A lone histidine sits on a strand among aromatic neighbours, in a binding site that also takes in loops rich in proline and polar residues. The site belongs to our target, a Gnk2-homologous domain-containing protein from Lamiales.

The target's sequence: MKMDLLRKPNLQNLVILSSILLLSLCNTATSKPNTAVKLVQCNSGTYTAGDPFTISLTYVLAELENATPSRQGYDFHNISPYPNAFAYGHAACNQTLTSADCAACLASAKTALLGACDGRIGARSVLYDCTIRYEQYPFDD

The starting design, a helical minibinder of 78 residues: GLSEETIRLIKLEIIAAEQWAKNIAAAKKWLRKKIKKNSKKGSKEAKENVAKFKAFLKQVKGNEKANALKIKILKALL

Structure prediction before any mutation:
């Protein structure tokens, strides 16, 4: 069919365009996480593998990654439950994401955080669709 | 009597325990704030957070008592 679809094809073209528009709306309703990194910030202080902070941080990051996607609002603050060192955490996802997309975004955010800030006593990773942060001290962000 | 080195080590341990007391106070404050904030919400998730933070606050209060006793004992050795 060339350029010559005008009479019946005008009605069919309207149906096709309407269907394309409908499919486009469906595609915009099924978002994928934008995991592009906007910013990673690392505290200059470091800890070693034998530091009690190691277990506290491991717990906090795992809980942030695994629990935030199942929370209403995708916004979760935590503290490690261990007596020898405190880690404080915060994770958030864009509220338009599905739970699965939030989980995928936070996995990417954690990877970026640990890739850039390995061994640091605090760090913050900001992606377009999610954030993750930890510190040794209470914080508000 | 205690040696000079032993006295120095006891004094360093008191300083560390007093810093740890400040860390405990900060954790208690954070936990109480989050308990209050989550108690205003009606969701299942908020109720779970309240229970979890209350349990940890109880643990932190126990740690506070133990640390205070440690400081008292260490100071009595000087």
């Amino acid at each position: 069919m060339k350029m010559d679809l005008l009479r019946k094809p005008n009605l069919q073209n309207l149906v096709i365009l309407s269907s394309i528009l409908l499919l486009s709306l469906c595609n915009t309703a099924t978002s994928k996480p934008n995991t592009a990194v906007k910013l990673v910030q690392c505290n200059s202080g470091t800890y070693t593998a034998g530091d009690p902070f190691t277990i506290s941080l491991t717990y906090v990051l795992a809980e942030l990654e695994n629990a935030t996607p199942s929370r209403q609002g995708y916004d979760f603050h935590n503290i490690s439950p261990y007596p020898n060192a405190f880690a404080y955490g915060h994770a958030a996802c864009n509220q338009t994401l599905t739970s699965a997309d939030c989980a995928a975004c936070l996995a990417s955010a954690k990877t970026a955080l640990l890739g850039a800030c390995d061994g640091r006593i605090g760090a913050r990773s900001v992606l377009y669709d999610c954030t993750i942060r930890y510190e040794q001290y209470p914080f508000d962000d | 009597g205690l040696s000079e080195e032993t006295i120095r080590l006891i004094k360093l341990e008191i300083i560390a325990a007093e810093q740890w007391a400040k860390n405990i106070a900060a954790a208690k404050k954070w936990l109480r704030k989050k308990i209050k904030k989550n108690s205003k919400k009606g969701s299942k998730e908020a109720k779970e957070n309240v229970a979890k933070f209350k349990a940890f606050l109880k643990q932190v209060k126990g740690n506070e008592k133990a640390n205070a006793l440690k400081i008292k004992i260490l100071k009595a050795l000087l």

Nothing here is assayed, and every structure and effect on binding is a model's prediction. Mutations are always in the binder, and each round is compared with the working design, the best so far.

Round 1. How would you rate A27M+K34N?

Result: most likely very harmful, with no reliable bound structure predicted. Binder Ala27 rests against target Phe86, and binder Lys34 against target His77. Methionine may crowd the first spot or asparagine fall short of the second.

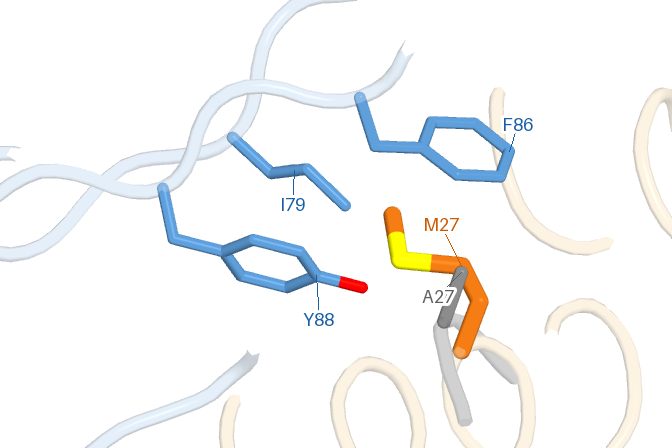
A27M on the earlier pose, with the old side chain gray, the new one orange, and target Ile79, Phe86 and Tyr88 blue. Throughout, dashed lines are the polar contacts of just the one model drawn; a bond that most other predictions lack is treated as absent in the text.

Round 2. Which way does E48D shift affinity?

Result: neither way, as predicted affinity hardly moves. Neither acid holds a lasting target contact, and the working design keeps Glu48.

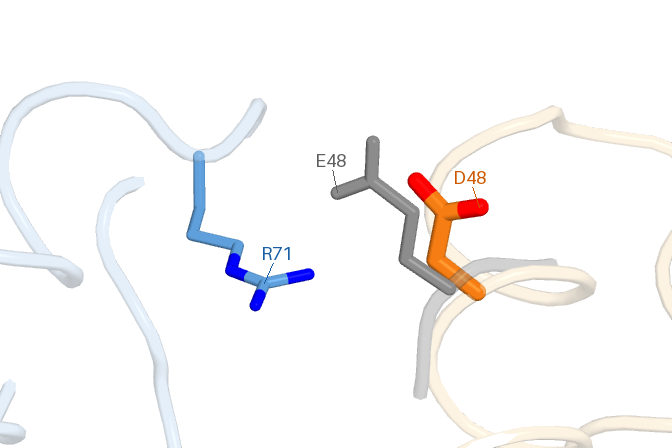
E48D with target Arg71.

Round 3. Could you say whether E45D is favourable?

Result: yes, strongly so in the prediction, and it is carried forward. Glutamate only leans on target Arg71. Aspartate keeps that contact, hydrogen-bonds to Arg71 through its own backbone, and bonds to the backbone of target Gln72. Being one carbon shorter may let it fit this loop more closely.

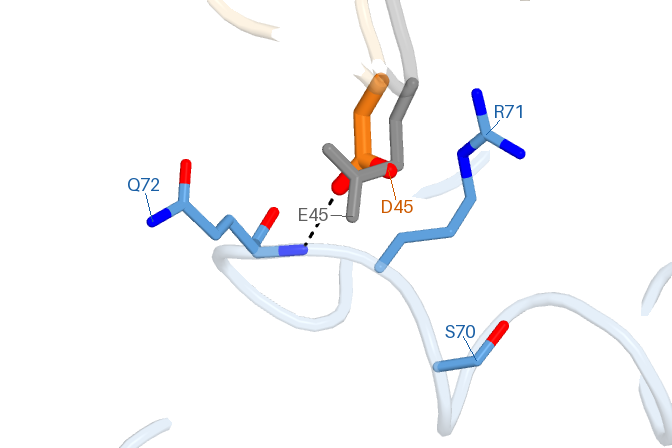
E45D with target Ser70, Arg71 and Gln72.

Round 4. Your verdict on I24L+D45P?

Result: very detrimental in the model, which finds no dependable complex. Binder Ile24 only grazes target Phe86, while binder Asp45 holds the loop. Proline removes the acid and may distort the second helix, though leucine could share the blame.

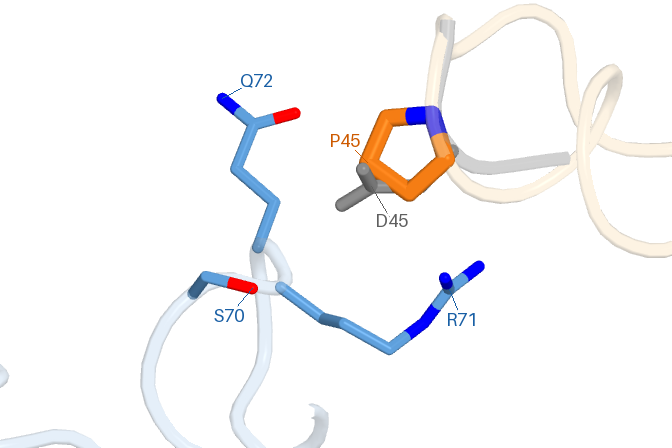
D45P with target Ser70, Arg71 and Gln72.

Round 5. With F53Q, is binding tightened or loosened?

Result: greatly loosened, by the look of the model. Binder Phe53 merely brushes target His77, yet with glutamine, packing elsewhere on target Pro138, His77 and Arg71 is lost, despite a new contact with Tyr82. Perhaps the ring braces the binder's helices.

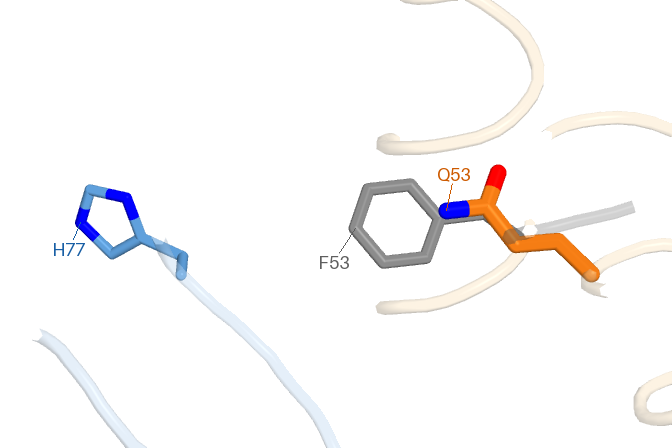
F53Q with target His77.

Round 6. Does W30Y+K34N strengthen binding?

Result: no, predicted binding gets weaker. Binder Trp30 spreads over target His77, Asn78, Ile79, Tyr88 and Pro138. Tyrosine keeps the last three and hydrogen-bonds to the Asn78 backbone, but both mutated positions let go of His77, so either could be responsible.

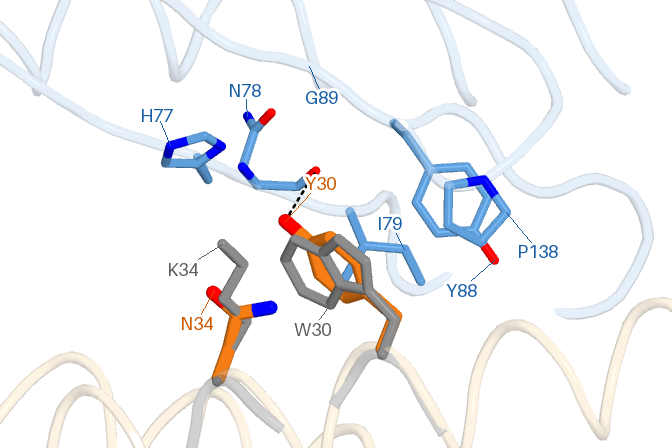
W30Y+K34N with target His77, Asn78, Ile79, Tyr88 and Pro138.

Round 7. How does W30V rate as a modification?

Result: very harmful to predicted binding, and the binder can no longer be placed with confidence. Valine is hydrophobic but presumably too small to span the target surface from His77 to Pro138.

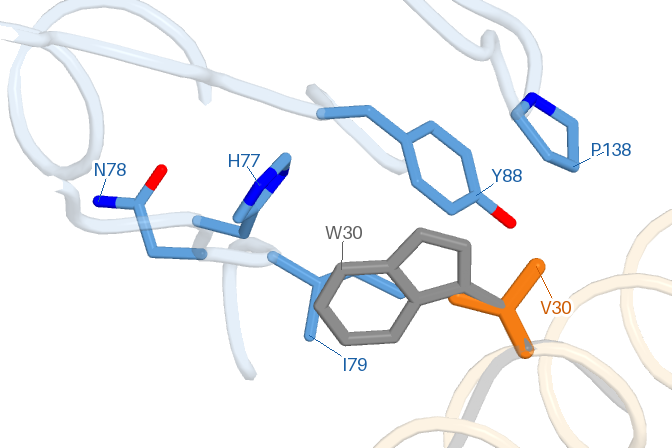
W30V on the earlier pose, with target His77, Ile79, Tyr88 and Pro138.

Round 8. In which direction does A26I+W30Y move affinity?

Result: downward, the model predicts. Isoleucine touches target Pro138 as alanine does, while tyrosine gives up target His77 and Asn78. The backbone of binder Ala27 also loses a hydrogen bond to target Tyr88. The smaller ring is a plausible cause, though it is not tested alone.

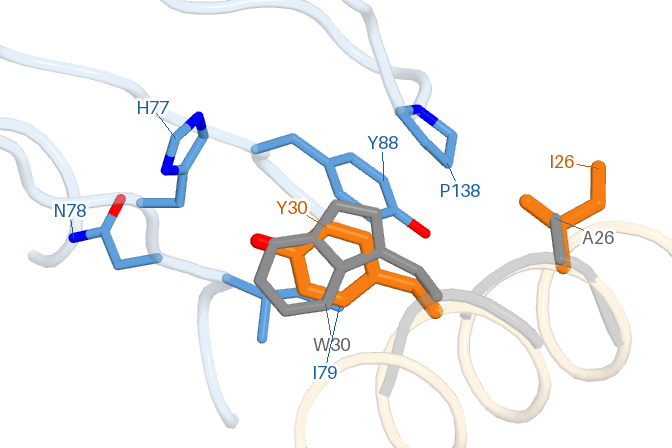
A26I+W30Y with target His77, Asn78, Tyr88 and Pro138.

Round 9. May I ask whether I15K+W30E is favourable?

Result: no, it is predicted to be highly unfavourable, and no trustworthy complex emerges. Binder Ile15 has no regular target partner, so suspicion falls on the charge replacing tryptophan.

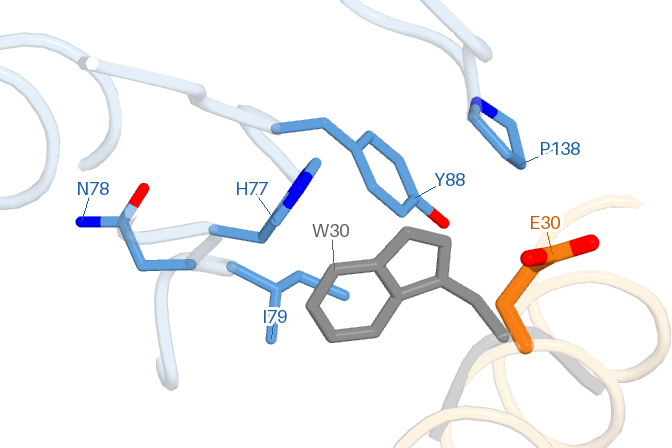
W30E on the earlier pose, with target His77, Ile79, Tyr88 and Pro138.

Round 10. What is the verdict on D45T?

Result: severely detrimental to modelled binding. Threonine scarcely reaches target Arg71, and the hydrogen bonds to that loop vanish. A neutral, branched side chain seems a poor substitute for the short acid.

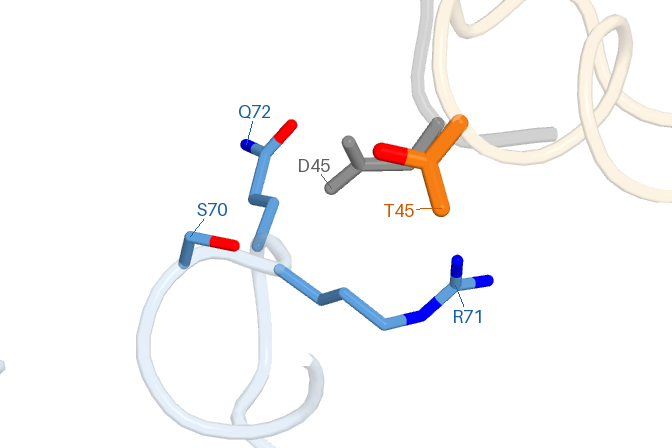
D45T with target Ser70, Arg71 and Gln72.

Round 11. Does A26G tighten binding or loosen it?

Result: seemingly neither, as computed. Alanine's packing against target Pro138 fades to a light touch on Pro138 and Tyr88, suggesting the methyl group adds little. The working design keeps Ala26.

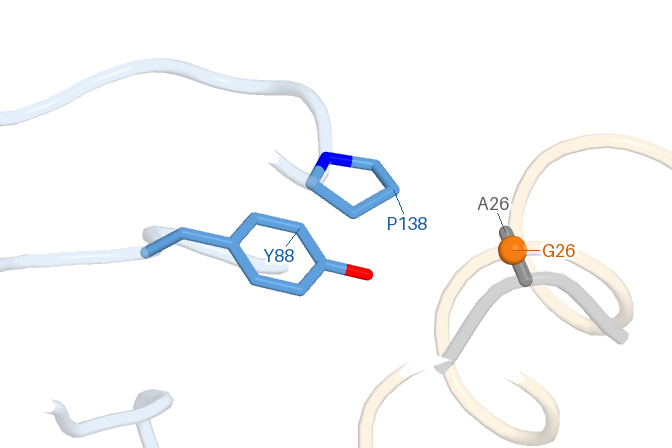
A26G with target Tyr88 and Pro138.

Round 12. Is binding stronger with F53V?

Result: no, it is predicted to be far weaker, with no convincing bound arrangement. Phenylalanine's faint contact with target His77 cannot explain so much. Since glutamine and valine both fail, the ring's bulk may be structural.

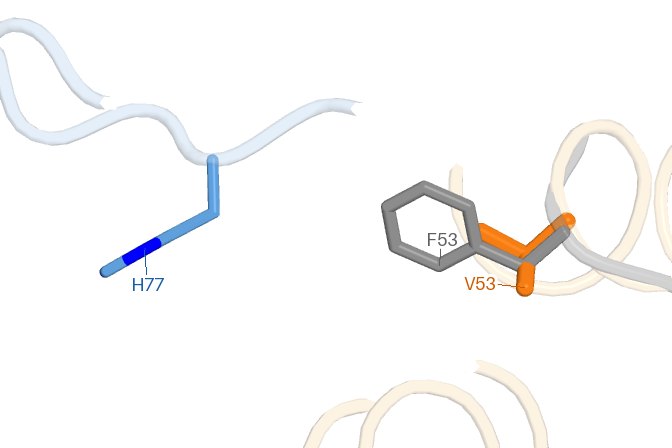
F53V on the earlier pose, with target His77.

Round 13. What rating would you give N49K?

Result: very harmful, the model expects. Asparagine hydrogen-bonds to target Arg71, whereas lysine lies against target Phe76 instead. Beyond the lost bond, a positive charge is probably unwelcome near arginine.

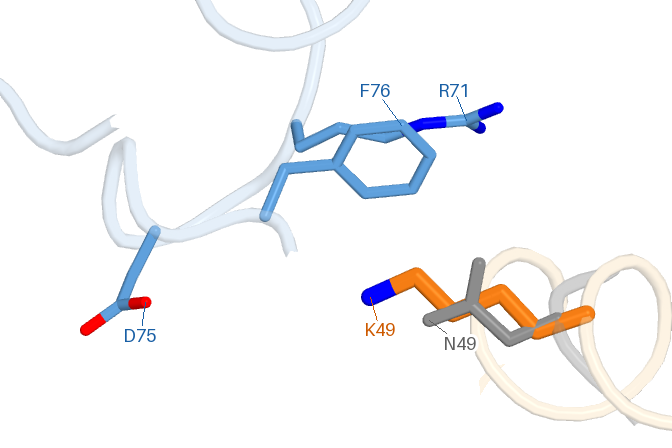
N49K with target Arg71, Asp75 and Phe76.

Round 14. Where does N23M+L31F send affinity?

Result: steeply downward in the prediction, which leaves the binder's placement uncertain. Binder Asn23 skims target Phe86 and Tyr88, and binder Leu31 skims target Ile79. Larger side chains may not fit, but these slight contacts do not settle the cause.

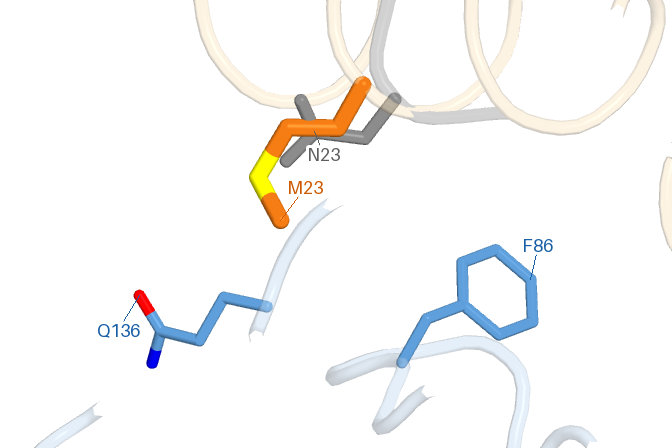
N23M with target Phe86 and Gln136.

Round 15. Would you call W30E alone favourable?

Result: no, it is computed to be highly unfavourable, again without a credible complex. This mutation is therefore enough to account for round 9. Glutamate removes the broad ring and probably pays to bury a charge against target Ile79, Tyr88 and Pro138.

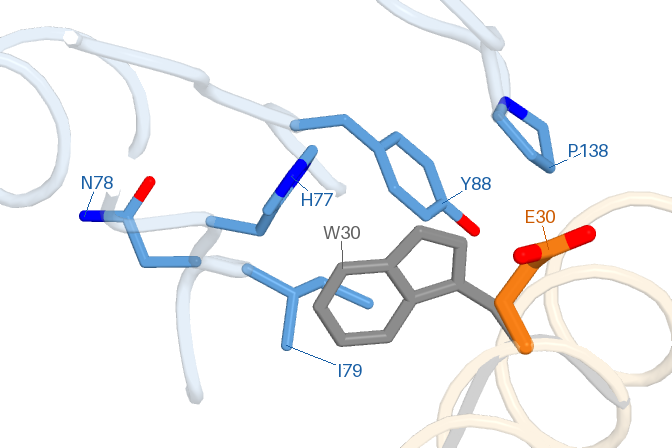
W30E on the earlier pose, with target His77, Asn78, Ile79, Tyr88 and Pro138.

Round 16. And the verdict on W20K?

Result: greatly beneficial to predicted binding, and it joins the working design. Tryptophan covers target Pro83 through Phe86 and bonds to the Pro83 backbone. Lysine still rests on Pro83 and hydrogen-bonds to target Asn84. Binder Val60 leaves Phe86, but binder Asp45 gains packing on target Gln72 and a bond to the Gly73 backbone. A slimmer, flexible side chain may let the whole binder settle differently.

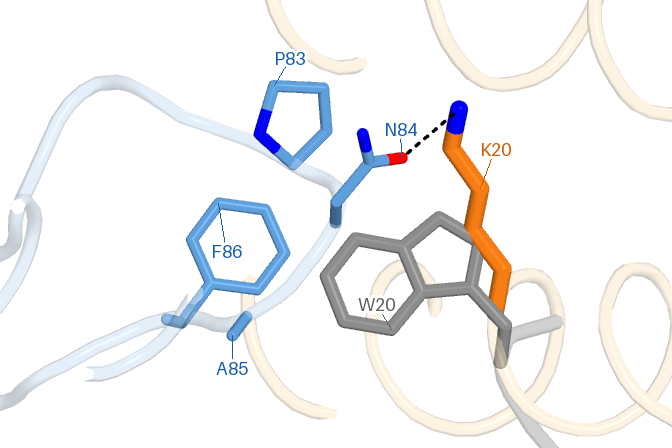
W20K with target Pro83, Asn84, Ala85 and Phe86.

Round 17. With K33R, is the grip tighter or looser?

Result: seemingly neither, in the model. Both residues form a salt bridge with target Asp140, so either positive group appears to serve. Binder Gln59 gains a bond to the backbone of target Pro81, while binder Phe56 leaves target Phe86. The working design keeps Lys33.

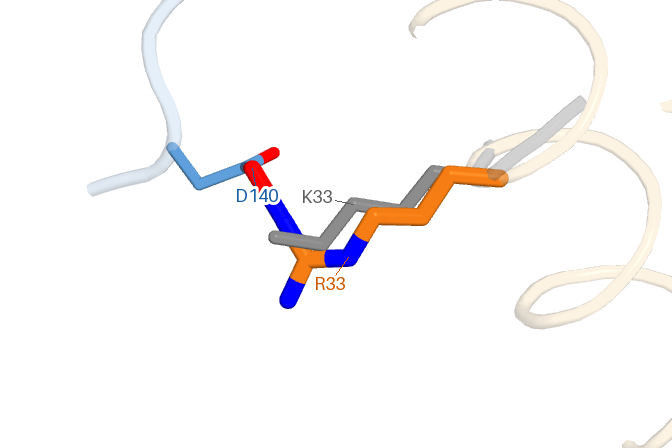
K33R with target Asp140.

Round 18. Does D45N strengthen binding?

Result: no, modelled binding weakens. In the working design, Asp45 now has a salt bridge to target Arg71 and hydrogen bonds along Arg71, Gln72 and Gly73. Asparagine retains only packing on Arg71, and contacts shift farther along the helix. The two are nearly the same size, which points to charge.

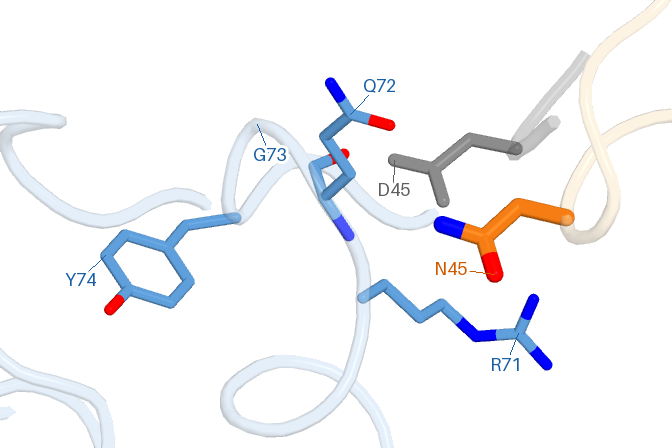
D45N with target Arg71, Gln72, Gly73 and Tyr74.

Round 19. How would you rate K52Y+F56K?

Result: beneficial, the model predicts, and both are kept. Binder Lys52 touches target Phe76 and bonds to the His77 backbone, whereas tyrosine lies against target Glu63, Phe76 and Asn78 and hydrogen-bonds to Glu63. Binder Phe56 covers target Ile79, Ser80, Pro81 and Phe86. Lysine keeps only Ile79, but bonds to its backbone and to target Tyr59.

Elsewhere, binder Trp30 trades target Asn78 for a bond to the Phe139 backbone, binder Val60 regains target Phe86, and binder Ala27 loses its bond to target Tyr88. The new polar contacts may outweigh the losses, but neither mutation can be credited alone.

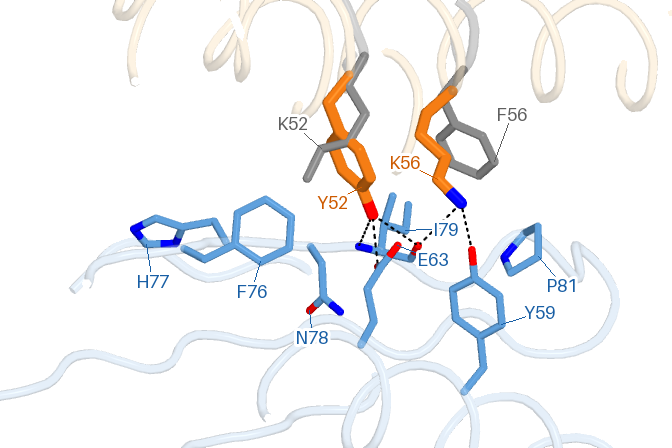
K52Y+F56K with target Tyr59, Glu63, Phe76, Asn78 and Ile79.

The best design overall carries W20K+E45D+K52Y+F56K. Its interface is modelled with confidence, and it is predicted to bind far better than the start.

Its sequence: GLSEETIRLIKLEIIAAEQKAKNIAAAKKWLRKKIKKNSKKGSKDAKENVAYFKAKLKQVKGNEKANALKIKILKALL

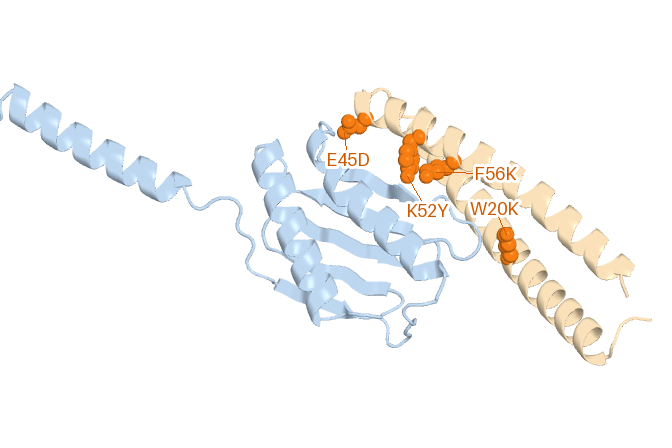
The final complex, with the target pale blue, the binder pale orange and side chains that differ from the start as orange spheres.

So what does this target want? On the binder's first helix, the predictions favour a broad tryptophan at 30 over target His77, Ile79, Tyr88 and Pro138, and lysine rather than tryptophan at 20, beside target Asn84. Either lysine or arginine serves at 33, opposite target Asp140.

On the second helix, they favour a short acid at 45 and asparagine at 49 for the target's Arg71 loop, and phenylalanine at 53, perhaps as a brace. Tyrosine at 52 and lysine at 56 are favoured as a pair, offering hydrogen bonds to target Glu63 and Tyr59.

The predictions argue against small or acidic residues at binder position 30, a longer or neutral side chain at 45, lysine at 49, and giving up the ring at 53, however little it seems to touch.